# Nanobody mutations at the surface of UPF0102 protein OLEAN_C30370

The target is UPF0102 protein OLEAN_C30370.

Target sequence: MWFSQEDKRTDKRIKGDDKERLAEDYLLTDKGFSLIERNFLCKSGEIDLIMKDQDYLVFIEVRYRENKEFGGALASITVSKQKKLRRAAEYYLLQHFGNTPPPCRFDVVGIEGQDEILWIKNAF

Starting nanobody, numbered sequentially along the chain: QVQLQESGGGLVQAGGSLRLSCAASGRTSSIKSMGWFRQAPGKEREFVAAVIWSSGYTYYADSVKGRFTISRDNAKNTVFLQMNSLKPEDTAVYYCAGLNPGYISRDADDYDYWGKGTQVTVSS

Here is the predicted structure of the unmutated complex.
Amino acid sequence: MWFSQEDKRTDKRIKGDDKERLAEDYLLTDKGFSLIERNFLCKSGEIDLIMKDQDYLVFIEVRYRENKEFGGALASITVSKQKKLRRAAEYYLLQHFGNTPPPCRFDVVGIEGQDEILWIKNAF
Amino acid sequence: QVQLQESGGGLVQAGGSLRLSCAASGRTSSIKSMGWFRQAPGKEREFVAAVIWSSGYTYYADSVKGRFTISRDNAKNTVFLQMNSLKPEDTAVYYCAGLNPGYISRDADDYDYWGKGTQVTVSS
Repeated sequence: MWFSQEDKRTDKRIKGDDKERLAEDYLLTDKGFSLIERNFLCKSGEIDLIMKDQDYLVFIEVRYRENKEFGGALASITVSKQKKLRRAAEYYLLQHFGNTPPPCRFDVVGIEGQDEILWIKNAF
Repeated sequence: QVQLQESGGGLVQAGGSLRLSCAASGRTSSIKSMGWFRQAPGKEREFVAAVIWSSGYTYYADSVKGRFTISRDNAKNTVFLQMNSLKPEDTAVYYCAGLNPGYISRDADDYDYWGKGTQVTVSS
């Protein structure tokens, strides 16, 4: 249980949501994306953000890092995670676009410390 | 106007090492990330590694991770690619690429500036 008996205002899930909003705002404000959906969930997995960049539908994984990681750990999404994201994206595309999906891609946004944002476009 | 010039290519035996350099000149302030692509005969140009200039954050293709290291020298506007444990499959023309926005992309079409390429040949 992540609630204490008296203090239930903050937990790790709330902090995770704040980092997703930081990534969302960065892409909206600084990079000209538009938001389509947050936290798409299906049996195959979850997609943190679904946004549009010009003609591209962009599926976005947001990752948080406390400190600098060695060897690009932020950009290394496991093969298992990549498969789940691809399956979730396939369900989304079929549900919303059927046989005529737009061009799409997967991006990763890493956040280090409080506000260092690292965007990996077309990460996988 | 920006010019990118690669050097350091050549012939090396499998298991050997090479170090590539890419010097940027001209309006270098317009480059916010730099990296390397390679193209083997009959194949499409593929992403190898890149670095975001301001943060020093790096990203690698899975096929080279652990064997190649990208680094930068801010004073000389130069990026380096240290290639260790080379395999015949690494044989390609290696191209230096620069991107105006400060993100990394695996899509060659996103890159604004290109060098002429340097040949790397790994013999068995």

All structures and binding changes here are computed predictions, not experimental observations.

## Y57M+R106S

Q: The binder's Tyr57, in CDR2, rests against target Leu74 and Leu118 and hydrogen-bonds to the backbone of Leu74 and Ala75. Its Arg106, in CDR3, bonds to the target backbone from Lys121 to Ala123. Before I order Y57M+R106S, is it expected to hurt binding?

A: No, it is predicted to help, and both mutations are kept. Met57 gives up the hydrogen bonds but touches both leucines plus target Glu112 and Glu116. Ser106 releases Ala123 and adds a bond to the Asn122 side chain. The binder also shifts, bringing its Ile52 and Ile104 against target Leu118 and its Lys65 against Ser76. A closer nonpolar fit may contribute, but neither mutation can be credited alone.

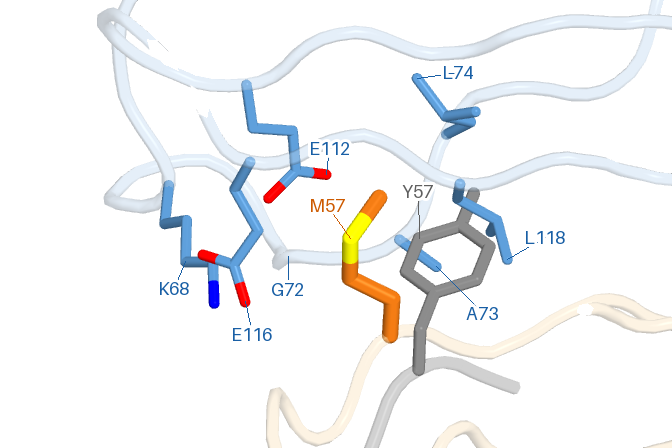
Y57M near target Leu74, Glu112, Glu116 and Leu118, with the old side chain gray, the new one orange and target residues blue. Dashes in these pictures mark polar contacts in a single prediction; the text goes by what most predictions agree on, which may be fewer bonds.

## T58S

Q: The binder's Thr58, in CDR2, only grazes target Ala73, Leu74 and Leu118. With T58S, how would it fare against the best design so far?

A: Better, by prediction, so Ser58 stays. Its backbone hydrogen-bonds to the backbone of target Gly72 and Leu74. Removing threonine's methyl group probably lets the main chains approach each other.

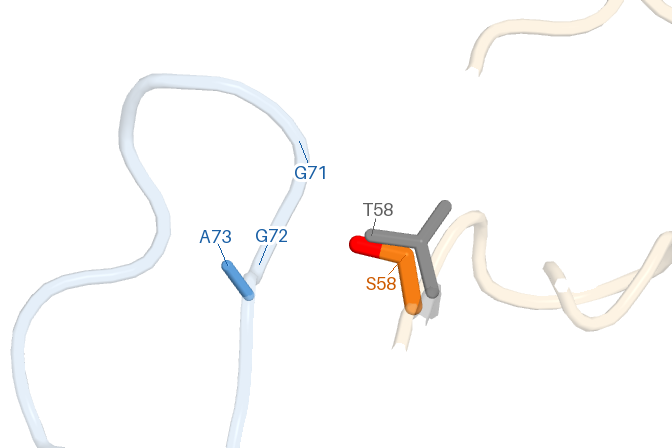
T58S beside target Gly71, Gly72 and Ala73.

## D107F

Q: The binder's Asp107, in CDR3, has no lasting contact with the target. Would the D107F mutant bind more weakly or more strongly?

A: Much more strongly in the model, and Phe107 is carried forward. The ring lies against target Arg105, Lys121 and Asn122. Arginine and lysine carry their charges on long hydrocarbon stems, which probably give an aromatic ring a good resting surface.

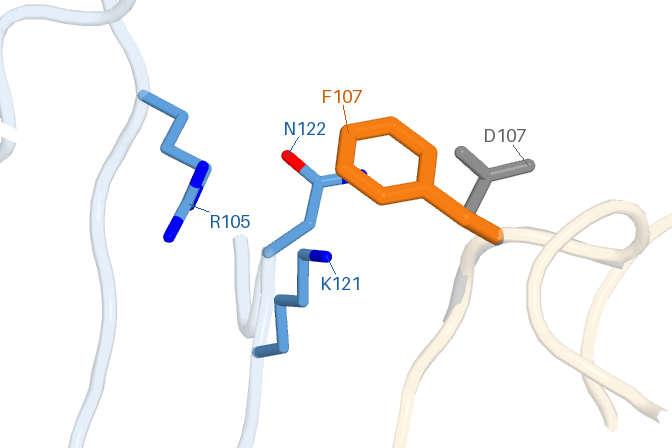
D107F with target Arg105, Lys121 and Asn122.

## I104M

Q: The binder's Ile104, in CDR3, touches Leu118 and Ile120 on a target strand and pairs its backbone with Trp119 and Lys121. Is I104M affinity-enhancing, affinity-reducing or neutral?

A: Strongly affinity-reducing, as computed, so Ile104 stays. Met104 keeps the backbone bonds and the Ile120 contact but loses Leu118. Branched isoleucine favors an extended backbone and likely fits this spot better than flexible methionine.

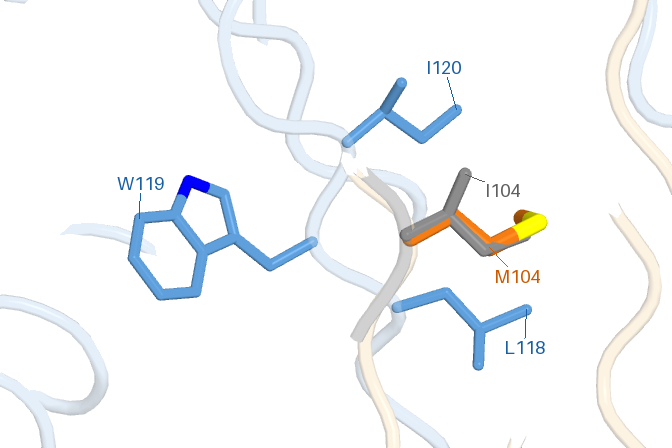
I104M against target Leu118, Trp119 and Ile120.

## Y59M+Y103L

Q: The binder's Tyr59, in CDR2, covers target Leu74, Ile120 and Ala123, while its Tyr103, in CDR3, leans on Trp119 and Lys121. What does Y59M+Y103L do to affinity?

A: It lowers predicted affinity sharply, and both tyrosines stay. The mutant cannot be placed reliably on the target, so its contacts are unknown. Losing both broad rings may remove too much support, though their shares cannot be separated.

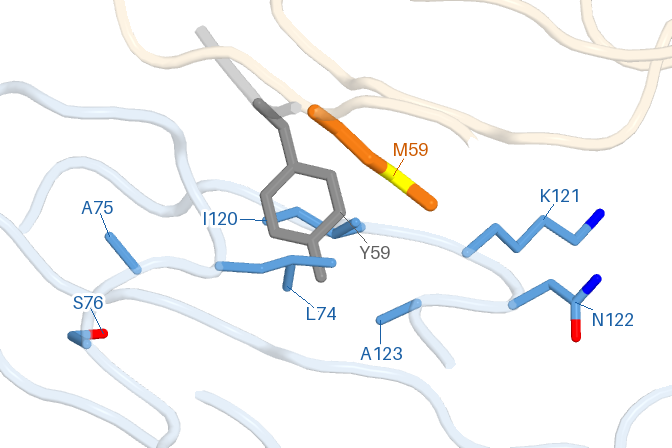
Y59M near target Leu74, Ile120 and Ala123.

## Y59Q

Q: The binder's Tyr59 spans target Leu74, Ile120 and Ala123. What is the effect of Y59Q on binding?

A: Negative, and the predicted loss is large, so the mutation is dropped. Gln59 reaches only Ile120. Elsewhere, binder Ser58 loses its bond to target Leu74, binder Asp62 its bond to Gln82, and binder Ile104 its contact with Ile120. A slimmer, polar side chain seems unable to cover this nonpolar patch or steady its neighbors.

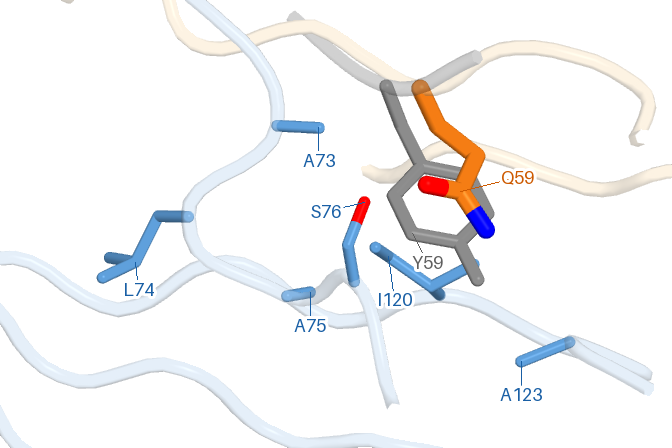
Y59Q with target Leu74, Ile120 and Ala123.

## S106R+F107D

Q: The binder's Ser106 hydrogen-bonds to target Lys121 and Asn122, and its Phe107 lies against both and against target Arg105. Before I order S106R+F107D, which restores the starting residues, should I expect binding to suffer?

A: Yes, predicted binding suffers badly, so Ser106 and Phe107 remain. Arg106 keeps the Lys121 backbone bond and gains one to Ala123, but touches Asn122 without bonding to it. Asp107 merely brushes Asn122. Given the effect of D107F alone, the missing ring probably explains much of the loss.

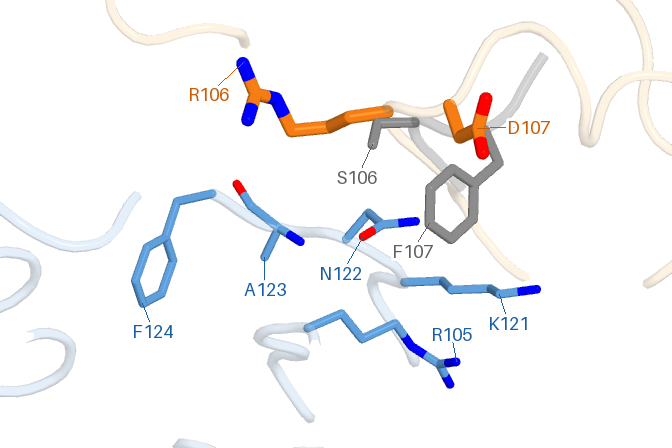
S106R+F107D beside target Arg105, Lys121, Asn122 and Ala123.

## Y103N

Q: The binder's Tyr103 sits against target Trp119 and Lys121. How would a Y103N mutant compare with the best design so far?

A: It is predicted to do worse, and Tyr103 is retained. Asn103 touches only Trp119. Binder Tyr59 gains a bond to the target's Ala123 backbone but leaves Leu74, and binder Ser58 loses its bonds to Gly72 and Leu74. Asparagine is probably too small to span both target side chains, and the disturbance appears to spread to CDR2.

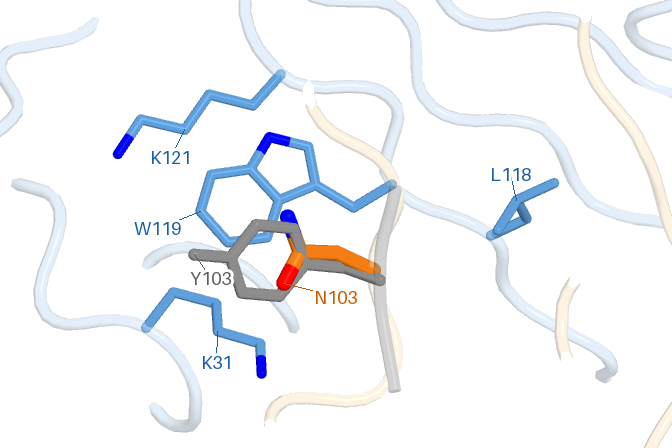
Y103N near target Trp119 and Lys121.

## F107W

Q: The binder's Phe107 contacts target Arg105, Lys121 and Asn122. Would F107W make binding weaker or stronger?

A: Probably neither: the predictions are roughly equal, and Phe107 stays. Trp107 keeps those contacts and also reaches target Tyr56. The site appears to accept either ring, with no clear reward for the extra surface.

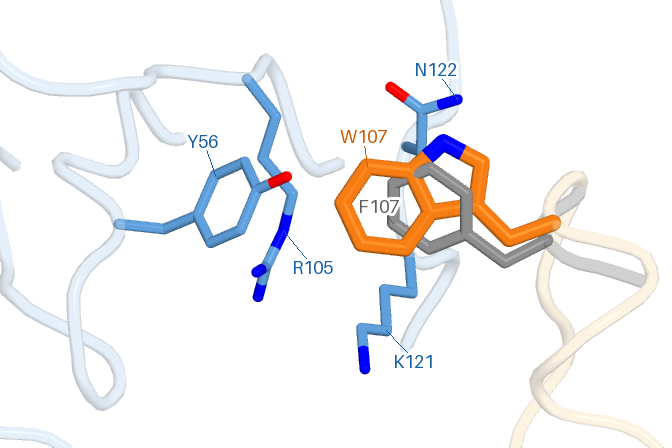
F107W with target Tyr56, Arg105, Lys121 and Asn122.

## Y59G

Q: The ring of binder Tyr59 lies across target Leu74, Ile120 and Ala123. Would you class Y59G as affinity-enhancing, affinity-reducing or neutral?

A: Affinity-reducing by a wide predicted margin, so it is set aside. Gly59 holds no stable contact, and binder Ser58 loses its backbone bond to target Leu74. As with glutamine, this suggests that the ring both covers the patch and supports the adjacent backbone pairing.

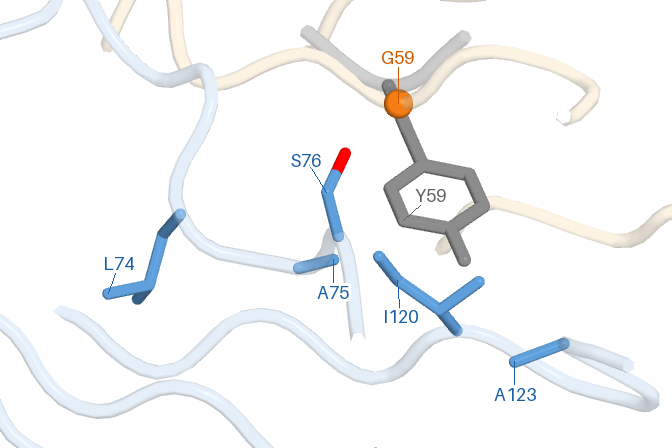
Y59G beside target Leu74, Ile120 and Ala123.

## G56D+Y103F

Q: The binder's Gly56, in CDR2, skims target Gly71 and Gly72, and its Tyr103 meets Trp119 and Lys121. What does G56D+Y103F do to affinity?

A: It lowers computed affinity, and neither mutation is kept. Asp56 just grazes Gly72, while Phe103 retains tyrosine's partners, so the contacts do not explain the decline. The added charge, the lost glycine flexibility or the missing hydroxyl could each be responsible.

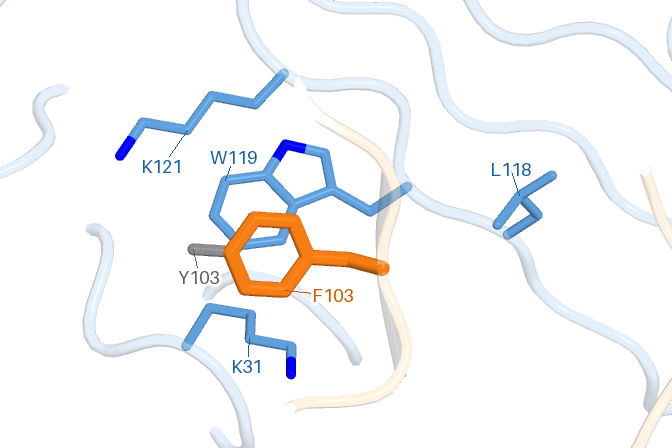
Y103F with target Trp119 and Lys121.

## S105N

Q: The binder's Ser105, in CDR3, makes only glancing contact with target Lys121. How does S105N affect binding?

A: Negatively, with a large predicted drop, so Ser105 stays. Asn105 presses on Lys121, but binder Asp110 no longer nestles against that lysine, and binder Tyr59 loses target Leu74. The larger side chain may crowd the area and displace more useful contacts.

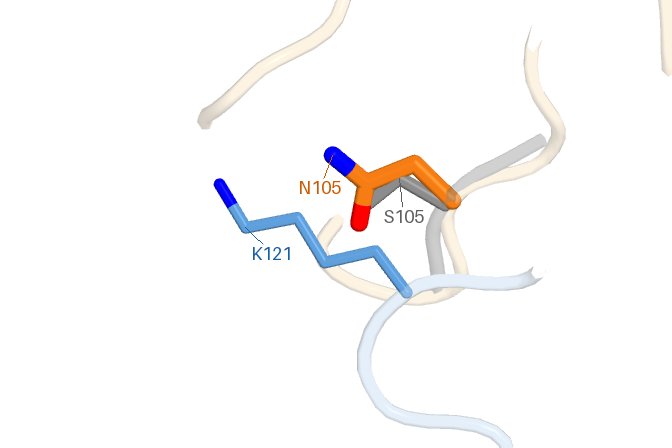
S105N next to target Lys121.

## S106Q

Q: The binder's Ser106 bonds to the backbone of target Lys121 and to both the backbone and side chain of Asn122. Before I order S106Q, is it likely to hurt binding?

A: Yes, predicted binding falls, and serine is retained. Like arginine, Gln106 keeps the Lys121 bond, touches Asn122 and Ala123, and bonds to the Ala123 backbone, but lacks the Asn122 bonds. A short side chain seems better placed to make those.

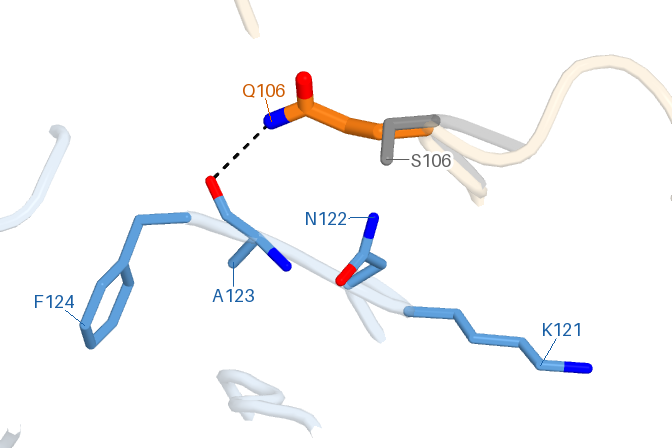
S106Q with target Lys121, Asn122 and Ala123.

## Y59Q+F107M

Q: The binder's Tyr59 touches target Leu74, Ile120 and Ala123, and its Phe107 touches target Arg105, Lys121 and Asn122. Carrying Y59Q+F107M, how would it fare against the best design so far?

A: Far worse, according to the model, and both rings stay. Gln59 holds only Ile120, and Met107 misses Arg105. Binder Asp62 also loses its bond to target Gln82, and binder Ile104 leaves Leu118. Y59Q alone brings a large predicted loss, so methionine's own effect is unclear.

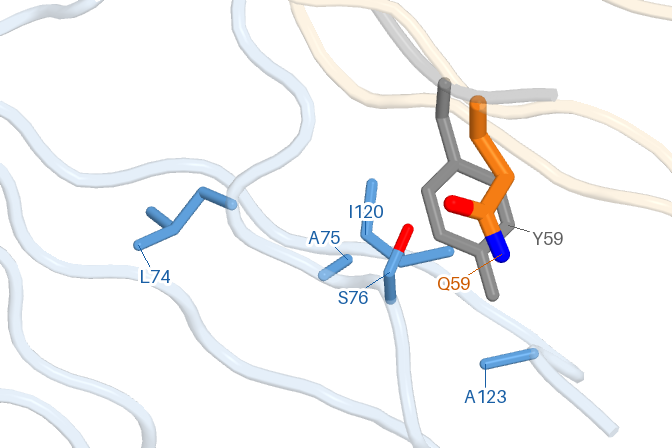
Y59Q near target Leu74, Ile120 and Ala123.

## Y59R+I104L

Q: The binder's Tyr59 and Ile104 both touch target Ile120. The tyrosine also meets Leu74 and Ala123, while the isoleucine meets Leu118 and pairs with the Trp119 and Lys121 backbone. Would Y59R+I104L bind more weakly or more strongly?

A: Much more weakly, by prediction, and it is not kept. No trustworthy bound arrangement emerges. Arginine would bring charge to a nonpolar patch and leucine would move the side-chain branch, but neither can be singled out.

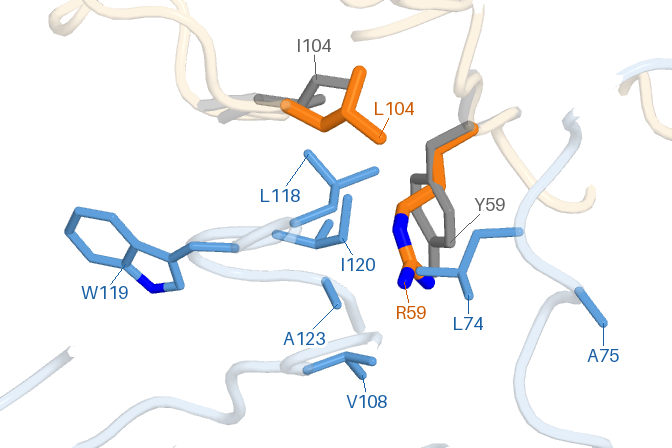
Y59R+I104L laid onto the earlier design's pose, near target Leu74, Leu118, Ile120 and Ala123.

## What this target wants from a binder

The best design overall carries Y57M+T58S+R106S+D107F. It is predicted to bind far better than the starting nanobody, with a confidently modelled interface.

Final sequence: QVQLQESGGGLVQAGGSLRLSCAASGRTSSIKSMGWFRQAPGKEREFVAAVIWSSGMSYYADSVKGRFTISRDNAKNTVFLQMNSLKPEDTAVYYCAGLNPGYISSFADDYDYWGKGTQVTVSS

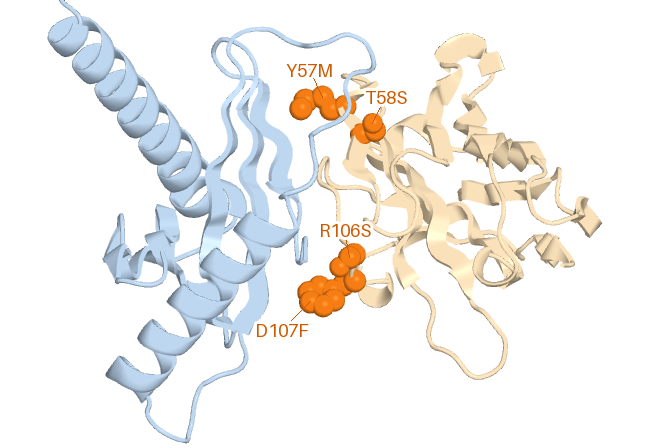
The final complex, with the target pale blue, the binder pale orange and side chains that differ from the start as orange spheres.

The predictions favor backbone pairing at two sites: binder Ser58 with target Gly72 and Leu74, and binder Ile104 and Ser106 with the stretch from Trp119 to Asn122. Small serines suit binder positions 58, 105 and 106, where each larger residue tried fares worse, although arginine at 106 is never tested alone.

They also favor nonpolar cover for target Leu74, Leu118, Ile120 and Ala123, chiefly from the binder's Tyr59 ring and branched Ile104, joined by Ile52 and Met57. Around target Lys121, they favor binder Tyr103 and a phenylalanine or tryptophan at 107, alongside the salt bridge from binder Asp110.

The changes to avoid, on these predictions, are removing the binder's ring at 59, 103 or 107, putting methionine at 104, and enlarging 105 or 106. A new contact is not enough by itself, especially when it displaces existing ones.